Mutating a nanobody against a Leptonema lipoprotein

The target is a putative lipoprotein from Leptonema, or possibly one domain of it. The site is mostly helical, with a short loop and the end of the chain at its edges.

The target sequence: MARILVLAILTLLFTACHDPVEQKCLKICDKVVQCAASDQGAELQTRVRISCMDGCTIHQADILECYNENMECETLGKCMFNAIMSQY

The starting nanobody: QVQLVESGGGLVQAGGSLRLSCAASGRTAFISEIGWFRQAPGKEREIVGAIRIGDGSTYYADSVRGRVTISRDYAQNTVYLQMNSLKPEDTAVYYCAALVFFSRDLNLRPSEFYYWGQGTQVTVSS

Predicted starting complex, target first:
């Protein structure tokens, strides 16, 4: 009883530490890397992923106005450009 | 994913002008910056200038400042390098390069660019 309850509480604490904004951006940015840099080496793919995460965590609300998980790469590129790159 | 093709190179006399073109195809919606680079025989590849696609901000290297202009058509699939008052030291192979996905500042180093054209030769005779 007590050990099961402690494990359940610890599990809930770990899930409560996850940032929902970060989780959505991880999925979006995996797709961005696939679309924009899949023919590149790991170093360049990592740089694209980092840049995407930086922009996505700041501009997620704007991205979600146009984003859906079934987008083709061209449409995703326009969505990301309008939400992130055009504001700089 | 992105293909870049340069054109417009050739032989020109000192004091002349050339316009180079960089035509982009493929997944161009992810292009955030186009850079023009050059490499003379026995030298390292160096920046000539760059343009950020989002806001049109430009950079020009000191060696060409006042003599070159980067522009794009409104479809944003072609970027131009207009070079005026050409000097023999401008003789080089000129490359366009694309950076995909955003950056807050213009990137000027060749290692930052993911896609490269094959290059076009510019020869300036004295």
């Amino acid at each position: 009883m007590a050990r099961i309850l402690v494990l359940a509480i610890l599990t809930l604490l770990f899930t409560a530490c996850h940032d929902p904004v970060e989780q959505k951006c991880l999925k979006i940015c995996d797709k961005v890397v696939q679309c924009a840099a899949s023919d590149q080496g790991a170093e360049l793919q990592t740089r694209v992923r980092i840049s995407c995460m930086d922009g996505c965590t700041i501009h997620q609300a704007d991205i979600l106005e146009c984003y859906n998980e079934n987008m083709e790469c061209e449409t995703l590129g326009k969505c990301m450009f309008n939400a992130i790159m055009s504001q700089y | 994913q992105v293909q870049l093709v340069e054109s417009g190179g050739g032989l020109v006399q000192a004091g002349g002008s050339l316009r180079l073109s960089c035509a982009a195809s493929g997944r161009t919606a992810f292009i955030s910056e186009i850079g023009w680079f050059r490499q003379a025989p026995g030298k390292e590849r160096e920046i000539v200038g760059a343009i950020r696609i989002g806001d049109g901000s430009t950079y020009y290297a000191d060696s060409v400042r006042g003599r070159v202009t980067i522009s794009r058509d409104y479809a944003q699939n072609t970027v131009y390098l207009q070079m005026n008052s050409l000097k023999p030291e401008d003789t080089a192979v000129y490359y366009c390069a694309a950076l995909v996905f955003f950056s807050r500042d213009l990137n000027l180093r060749p290692s930052e660019f993911y896609y490269w054209g094959q290059g076009t030769q510019v020869t300036v005779s004295s």

Residues are numbered sequentially along each chain, not by an antibody scheme. Every structure and binding outcome here is predicted rather than measured. Each candidate carries mutations in the nanobody and is compared with the baseline, the best design so far.

Versus the starting design, A29F/F101S/R104S is predicted to bind about equally well, and is not kept. In CDR1, position 29 trades the target's G77 for C73 and E74. In CDR3, position 101 gives up its packing on the target's V32, V48, C52 and M80, and 104 leaves Y88. The binder's V100 and F102 pick up target V48 and V32, which may compensate.

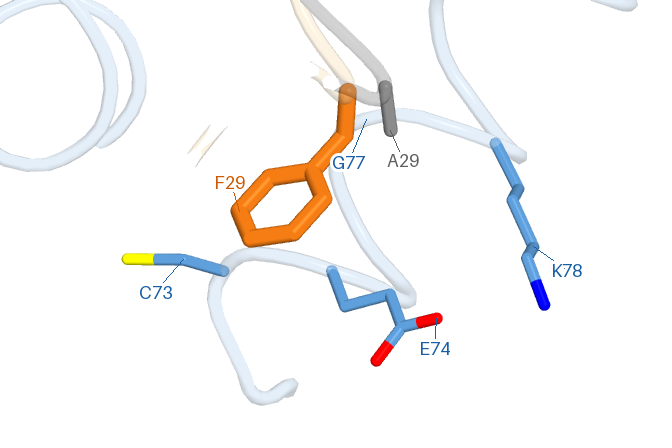
A29F near target C73, E74, G77 and K78, with the old side chain gray, the new one orange and target residues blue. Dashes in these pictures mark polar contacts in a single prediction; some don't hold up in repeat predictions, and the text doesn't count them.

G54L/D55S/S103L probably leaves the binder holding the target more tightly, as modelled, and becomes the baseline. In CDR2, L54 packs on the target's F81, M85 and Y88, where glycine only grazed F81, while S55 makes no steady contact. In CDR3, L103 reaches the target's I84, where serine had no lasting partner. Added hydrophobic burial is a plausible reason, but we cannot credit any one mutation.

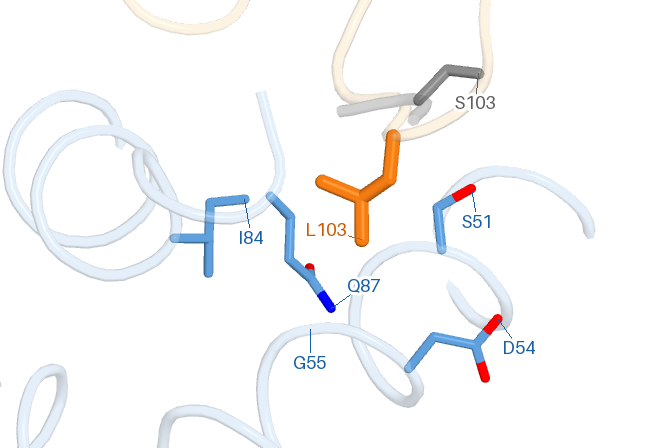
S103L with target S51, D54, G55, I84 and Q87.

In the predictions, S32N appears to compromise binding. This CDR1 serine only brushes the target's F81 and Y88, whereas asparagine packs on F81. A polar amide may be a poor partner for that ring, or simply too large here.

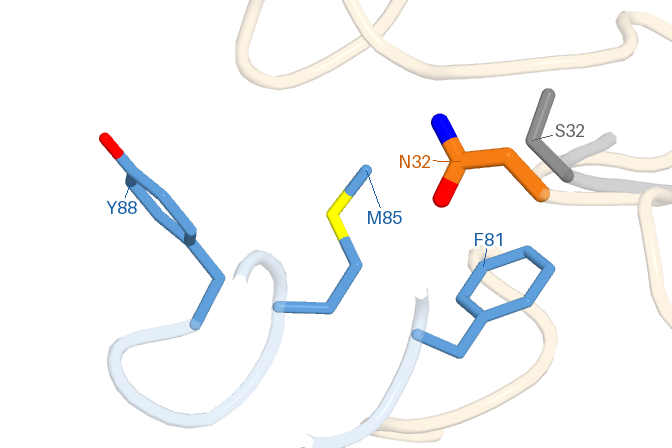
S32N beside target F81, M85 and Y88.

Against the baseline, S32N/R104T/L106F is also predicted to bind worse. N32 again meets the target's F81, and CDR3 positions 104 and 106 have no steady contact before or after. The result resembles S32N alone, with no sign of rescue.

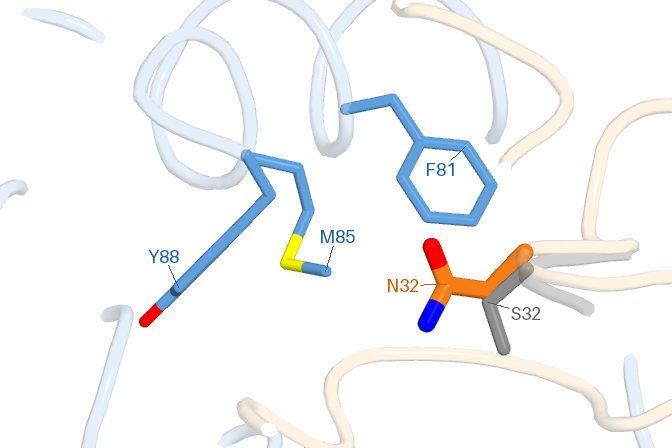
S32N in the triple mutant, with target F81, M85 and Y88.

F102I likely leaves the binder bound far more tightly, by prediction, and is carried forward. The CDR3 phenylalanine was only skimming the target's S51 and Y88; isoleucine packs on its R47 and V48. The backbones of binder residues 101 and 103 now hydrogen-bond to target S51, and V100 packs on target A36. I infer that the smaller, branched side chain lets the loop seat better, outweighing losses that include the salt bridge from binder E112 to target R47.

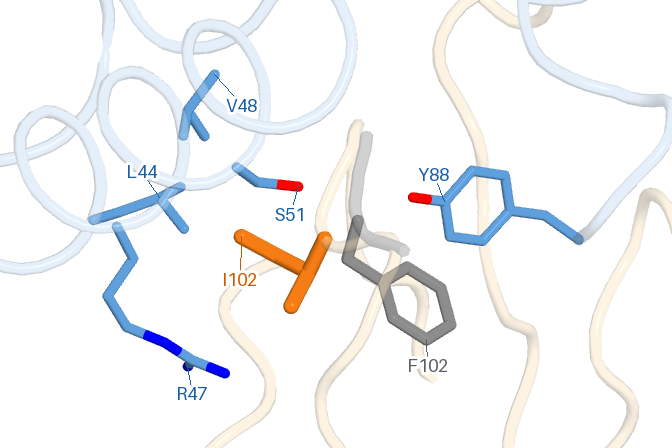
F102I with target L44, R47, V48, S51 and Y88.

E112W appears to weaken predicted binding. This CDR3 glutamate has a backbone hydrogen bond to the target's R47, which gives way to tryptophan packing. The binder's N107 also loses its bond to R47, so this arginine seems better served by polar partners at these positions.

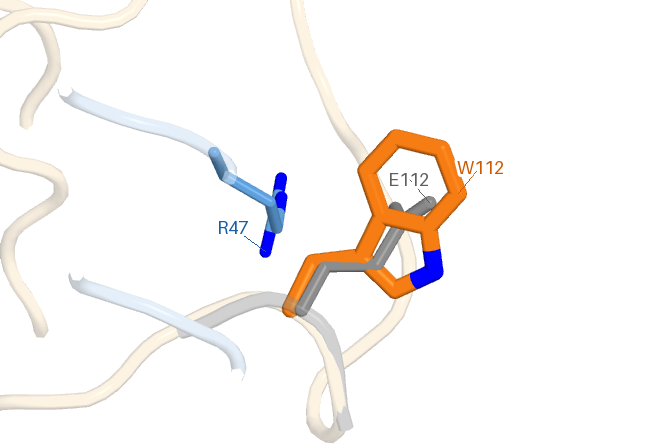
E112W next to target R47.

Compared with the baseline, Y114S is expected to bind worse. The CDR3 tyrosine packs on the target's Q40 and L44 and hydrogen-bonds to E43. Serine keeps only the backbone bond to Q40, presumably being too short for the rest.

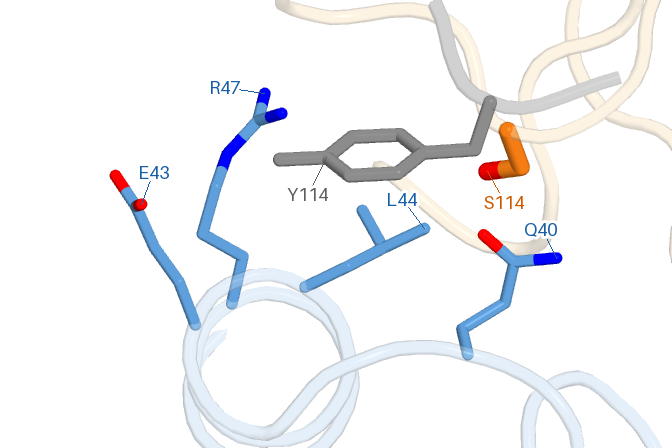
Y114S with target Q40, E43, L44 and R47.

F30I/F101L/L103M probably leaves the binder bound far less tightly, and the prediction cannot place it reliably. In the baseline, F30 of CDR1 packs on the target's V32, C35, A36, C73, L76 and G77, F101 on V32, V48, C52, M80 and F81, and L103 on F81, I84 and Y88. All the replacements are hydrophobic, so shape presumably matters too, though the blame cannot be divided.

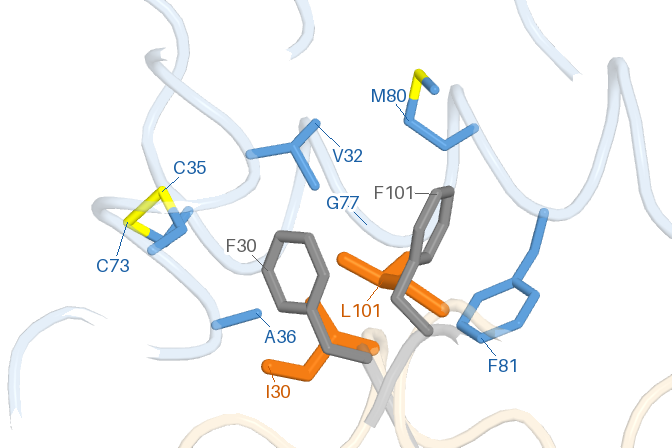
F101L and F30I with target V32, C35, A36, C73, G77, M80 and F81.

As computed, L99K appears to compromise binding severely, with no trustworthy pose. This CDR3 leucine hardly reaches the target's R47, so lost contacts do not explain it. Lysine might repel that arginine or disturb the base of the loop.

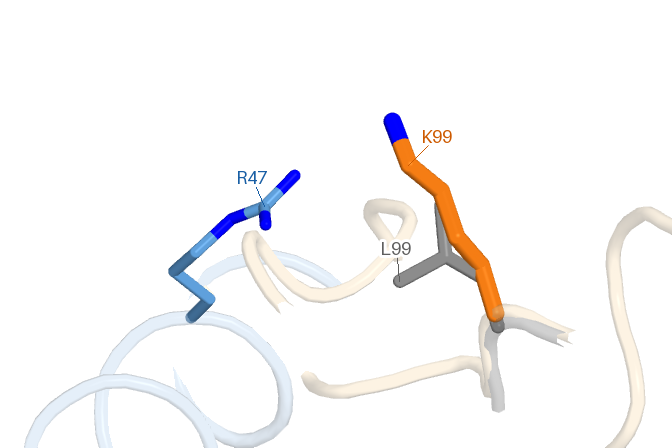
L99K laid onto the earlier design's pose, near target R47.

Versus the baseline, F30H is predicted to bind far worse. Histidine keeps the target's C35 and A36 and hydrogen-bonds to the backbone of C73, but no longer packs on V32, C73, L76 or G77. This nonpolar patch seems to want a larger, greasier ring, and a hydrogen bond is poor compensation.

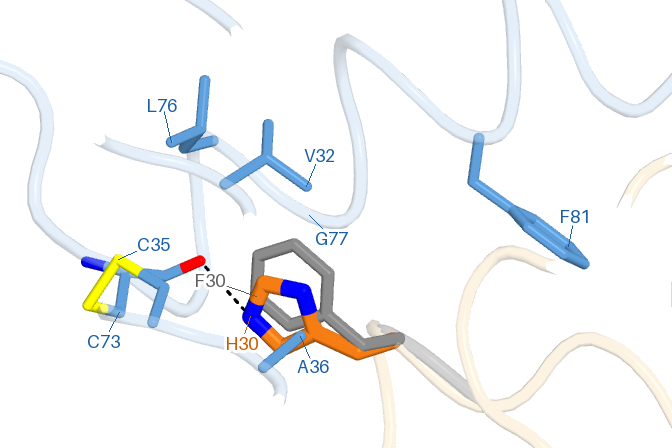
F30H among target V32, C35, A36, C73, L76, G77 and F81.

R104E probably leaves predicted binding about as tight, so the baseline stays. Arginine packs on the target's Y88, while glutamate forms a salt bridge with its R47. An exposed ion pair competes with water, which may be why the exchange earns nothing.

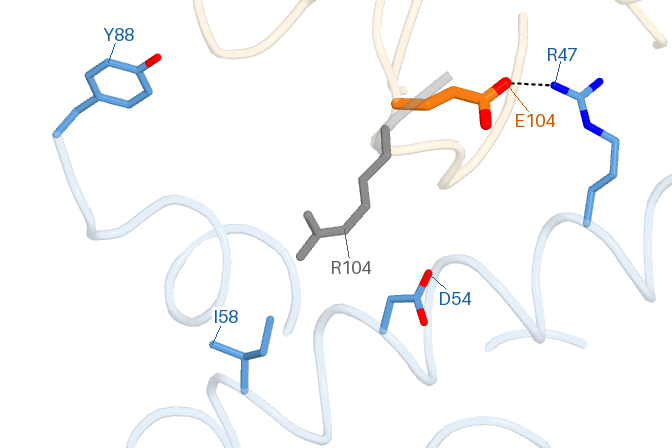
R104E with target R47, D54, I58 and Y88.

In the model, F101G appears to undermine binding badly. Phenylalanine sits among the target's V32, V48, C52, M80 and F81, with a backbone bond to S51; glycine only grazes V48, S51 and F81. That probably leaves a hydrophobic hollow empty. Serine was tolerated here earlier, but alongside other mutations and with F102 available to cover target V32, so the ring's importance may depend on its neighbors.

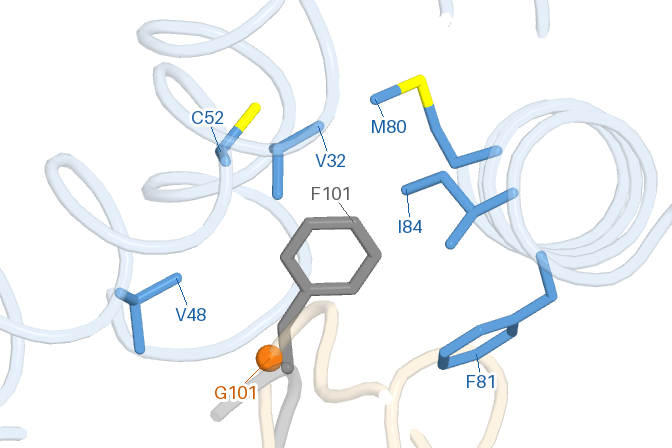
F101G with target V32, V48, C52, M80, F81 and I84.

Relative to the baseline, S32I is predicted to bind far worse. Isoleucine packs on the target's F81 and M85, where serine scarcely met F81, but binder F101 loses its backbone bond to target S51 and I102 comes off target V48. Since polar and nonpolar replacements both fare poorly, bulk is the likelier problem, perhaps by displacing CDR3.

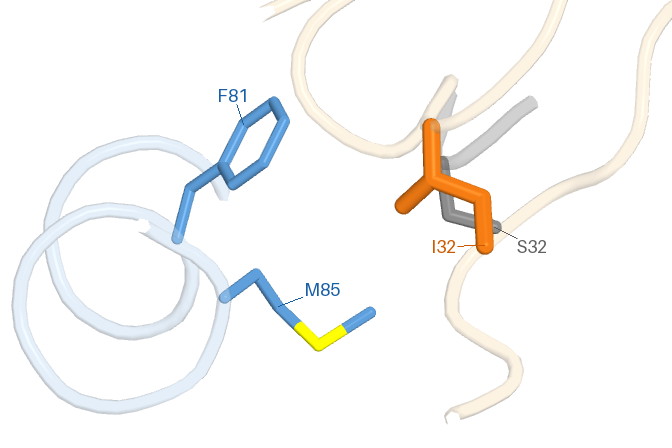
S32I beside target F81 and M85.

Y115K likely leaves the binder far more loosely bound in the prediction. This CDR3 tyrosine packs on the target's D39 and Q40 and hydrogen-bonds to D39 and the backbone of A36. Lysine offers only a salt bridge to D39, and binder residues 107, 112 and 114 lose hydrogen bonds too. Complementary charge seems no substitute for the ring and hydroxyl.

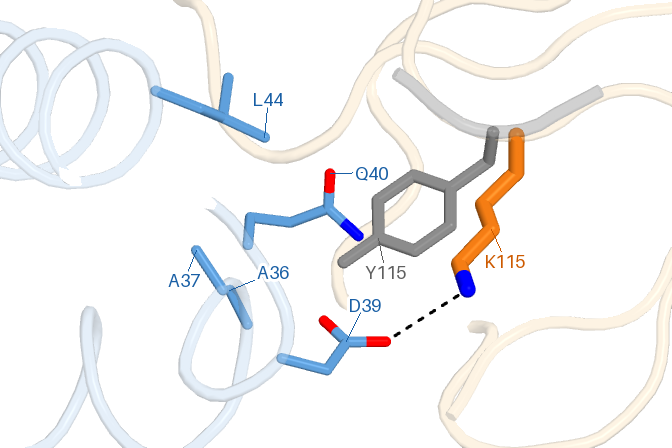
Y115K with target A36, A37, D39, Q40 and L44.

Y115G also appears to cut predicted binding sharply. Glycine retains none of the tyrosine's contacts, and the bonds from binder Q1 to target S38 and binder N107 to target R47 disappear. The tyrosine may steady this whole edge of the interface.

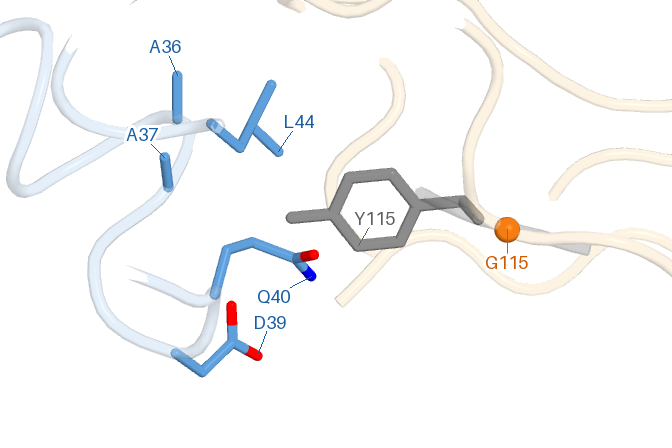
Y115G with target A36, A37, D39, Q40 and L44.

Versus the baseline, L54G is predicted to bind better, and is kept. Restoring the original glycine gives up packing on the target's F81, M85 and Y88, but the binder's R52 and S55 now hydrogen-bond to the backbone of Y88, and F101 reaches target M85. Glycine's small size and flexibility may let CDR2 settle against the chain end. In this background, at least, the leucine was a liability despite its contacts.

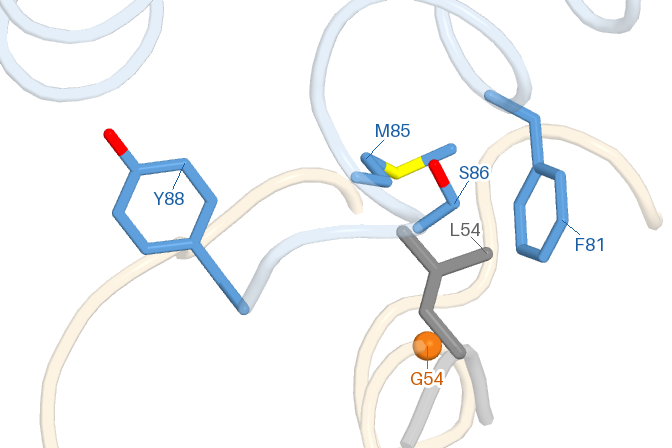
L54G with target F81, M85, S86 and Y88.

Y115T probably leaves the binder bound less tightly, as computed. Threonine has a hydroxyl but makes no steady contact, presumably lacking the reach to the target's A36 and D39. Binder Y114 also loses its bonds to target Q40 and E43.

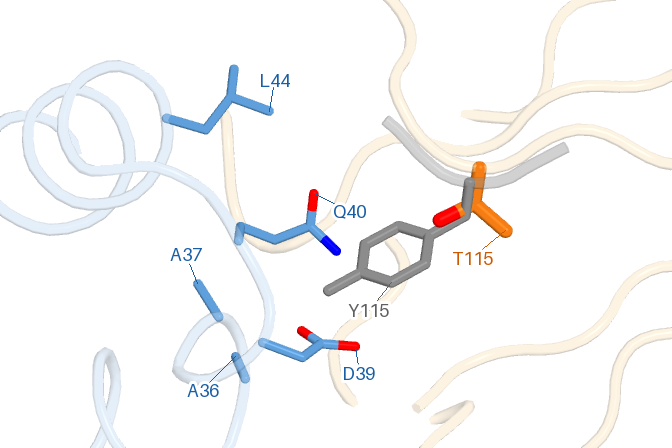
Y115T with target A36, A37, D39, Q40 and L44.

By prediction, F101Q/L103R/R104K appears to damage binding heavily. Q101 packs only on the target's S51, abandoning the hydrophobic hollow, and R103 drops I84 and M85 and merely brushes Y88. Position 104 moves from grazing target D54 to packing on Y88, while I102 leaves target R47 and V48. Polar side chains on a nonpolar surface are a likely cause, though none is tested alone.

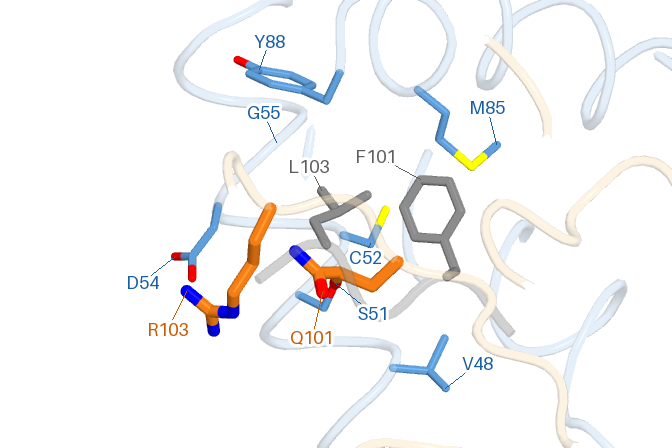
F101Q and L103R with target V48, S51, C52, D54, G55, M85 and Y88.

Against the baseline, L103N is expected to bind about equally well, and is not adopted. Asparagine loses the target's I84 but keeps M85, Y88 and the backbone bond to S51, and adds another hydrogen bond to S51. The polar gain may offset the lost packing.

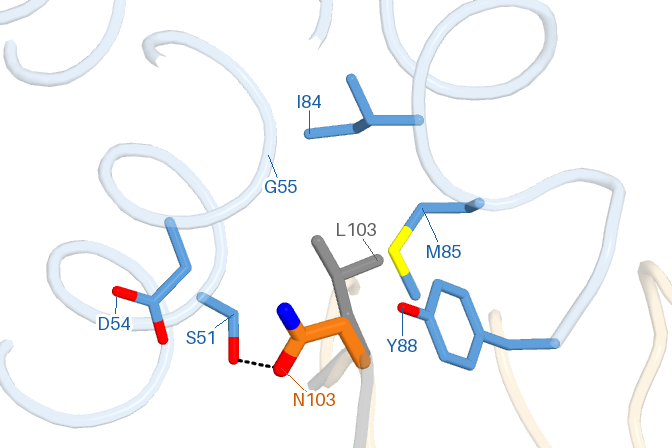
L103N with target S51, D54, G55, I84, M85 and Y88.

The best design carries D55S/F102I/S103L. It is predicted to bind far better than the start, and its modelled interface is confident.

Its sequence: QVQLVESGGGLVQAGGSLRLSCAASGRTAFISEIGWFRQAPGKEREIVGAIRIGSGSTYYADSVRGRVTISRDYAQNTVYLQMNSLKPEDTAVYYCAALVFILRDLNLRPSEFYYWGQGTQVTVSS

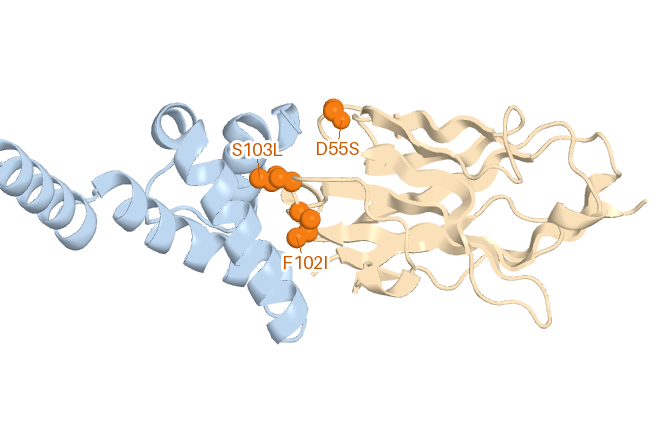
The final complex, target pale blue and binder pale orange, with side chains that differ from the start as orange spheres.

For this target, the predictions favor phenylalanines at binder positions 30 and 101, the first on the target's C35, A36 and L76, the second among its V32, V48, C52 and M80. They favor isoleucine over phenylalanine at 102, against target R47 and V48, with the neighboring backbone bonded to S51. Tyrosines at 114 and 115 supply both packing and hydrogen bonds along the target's A36 to L44 stretch. Binder position 103 accepts leucine or asparagine, and 104 tolerates either charge.

The predictions also favor keeping binder S32 and G54 small beside the target's F81 and M85, and retaining L99 and E112 near its R47. They argue against adding bulk merely to gain contacts, putting histidine at 30, or trading the tyrosine at 115 for a salt bridge.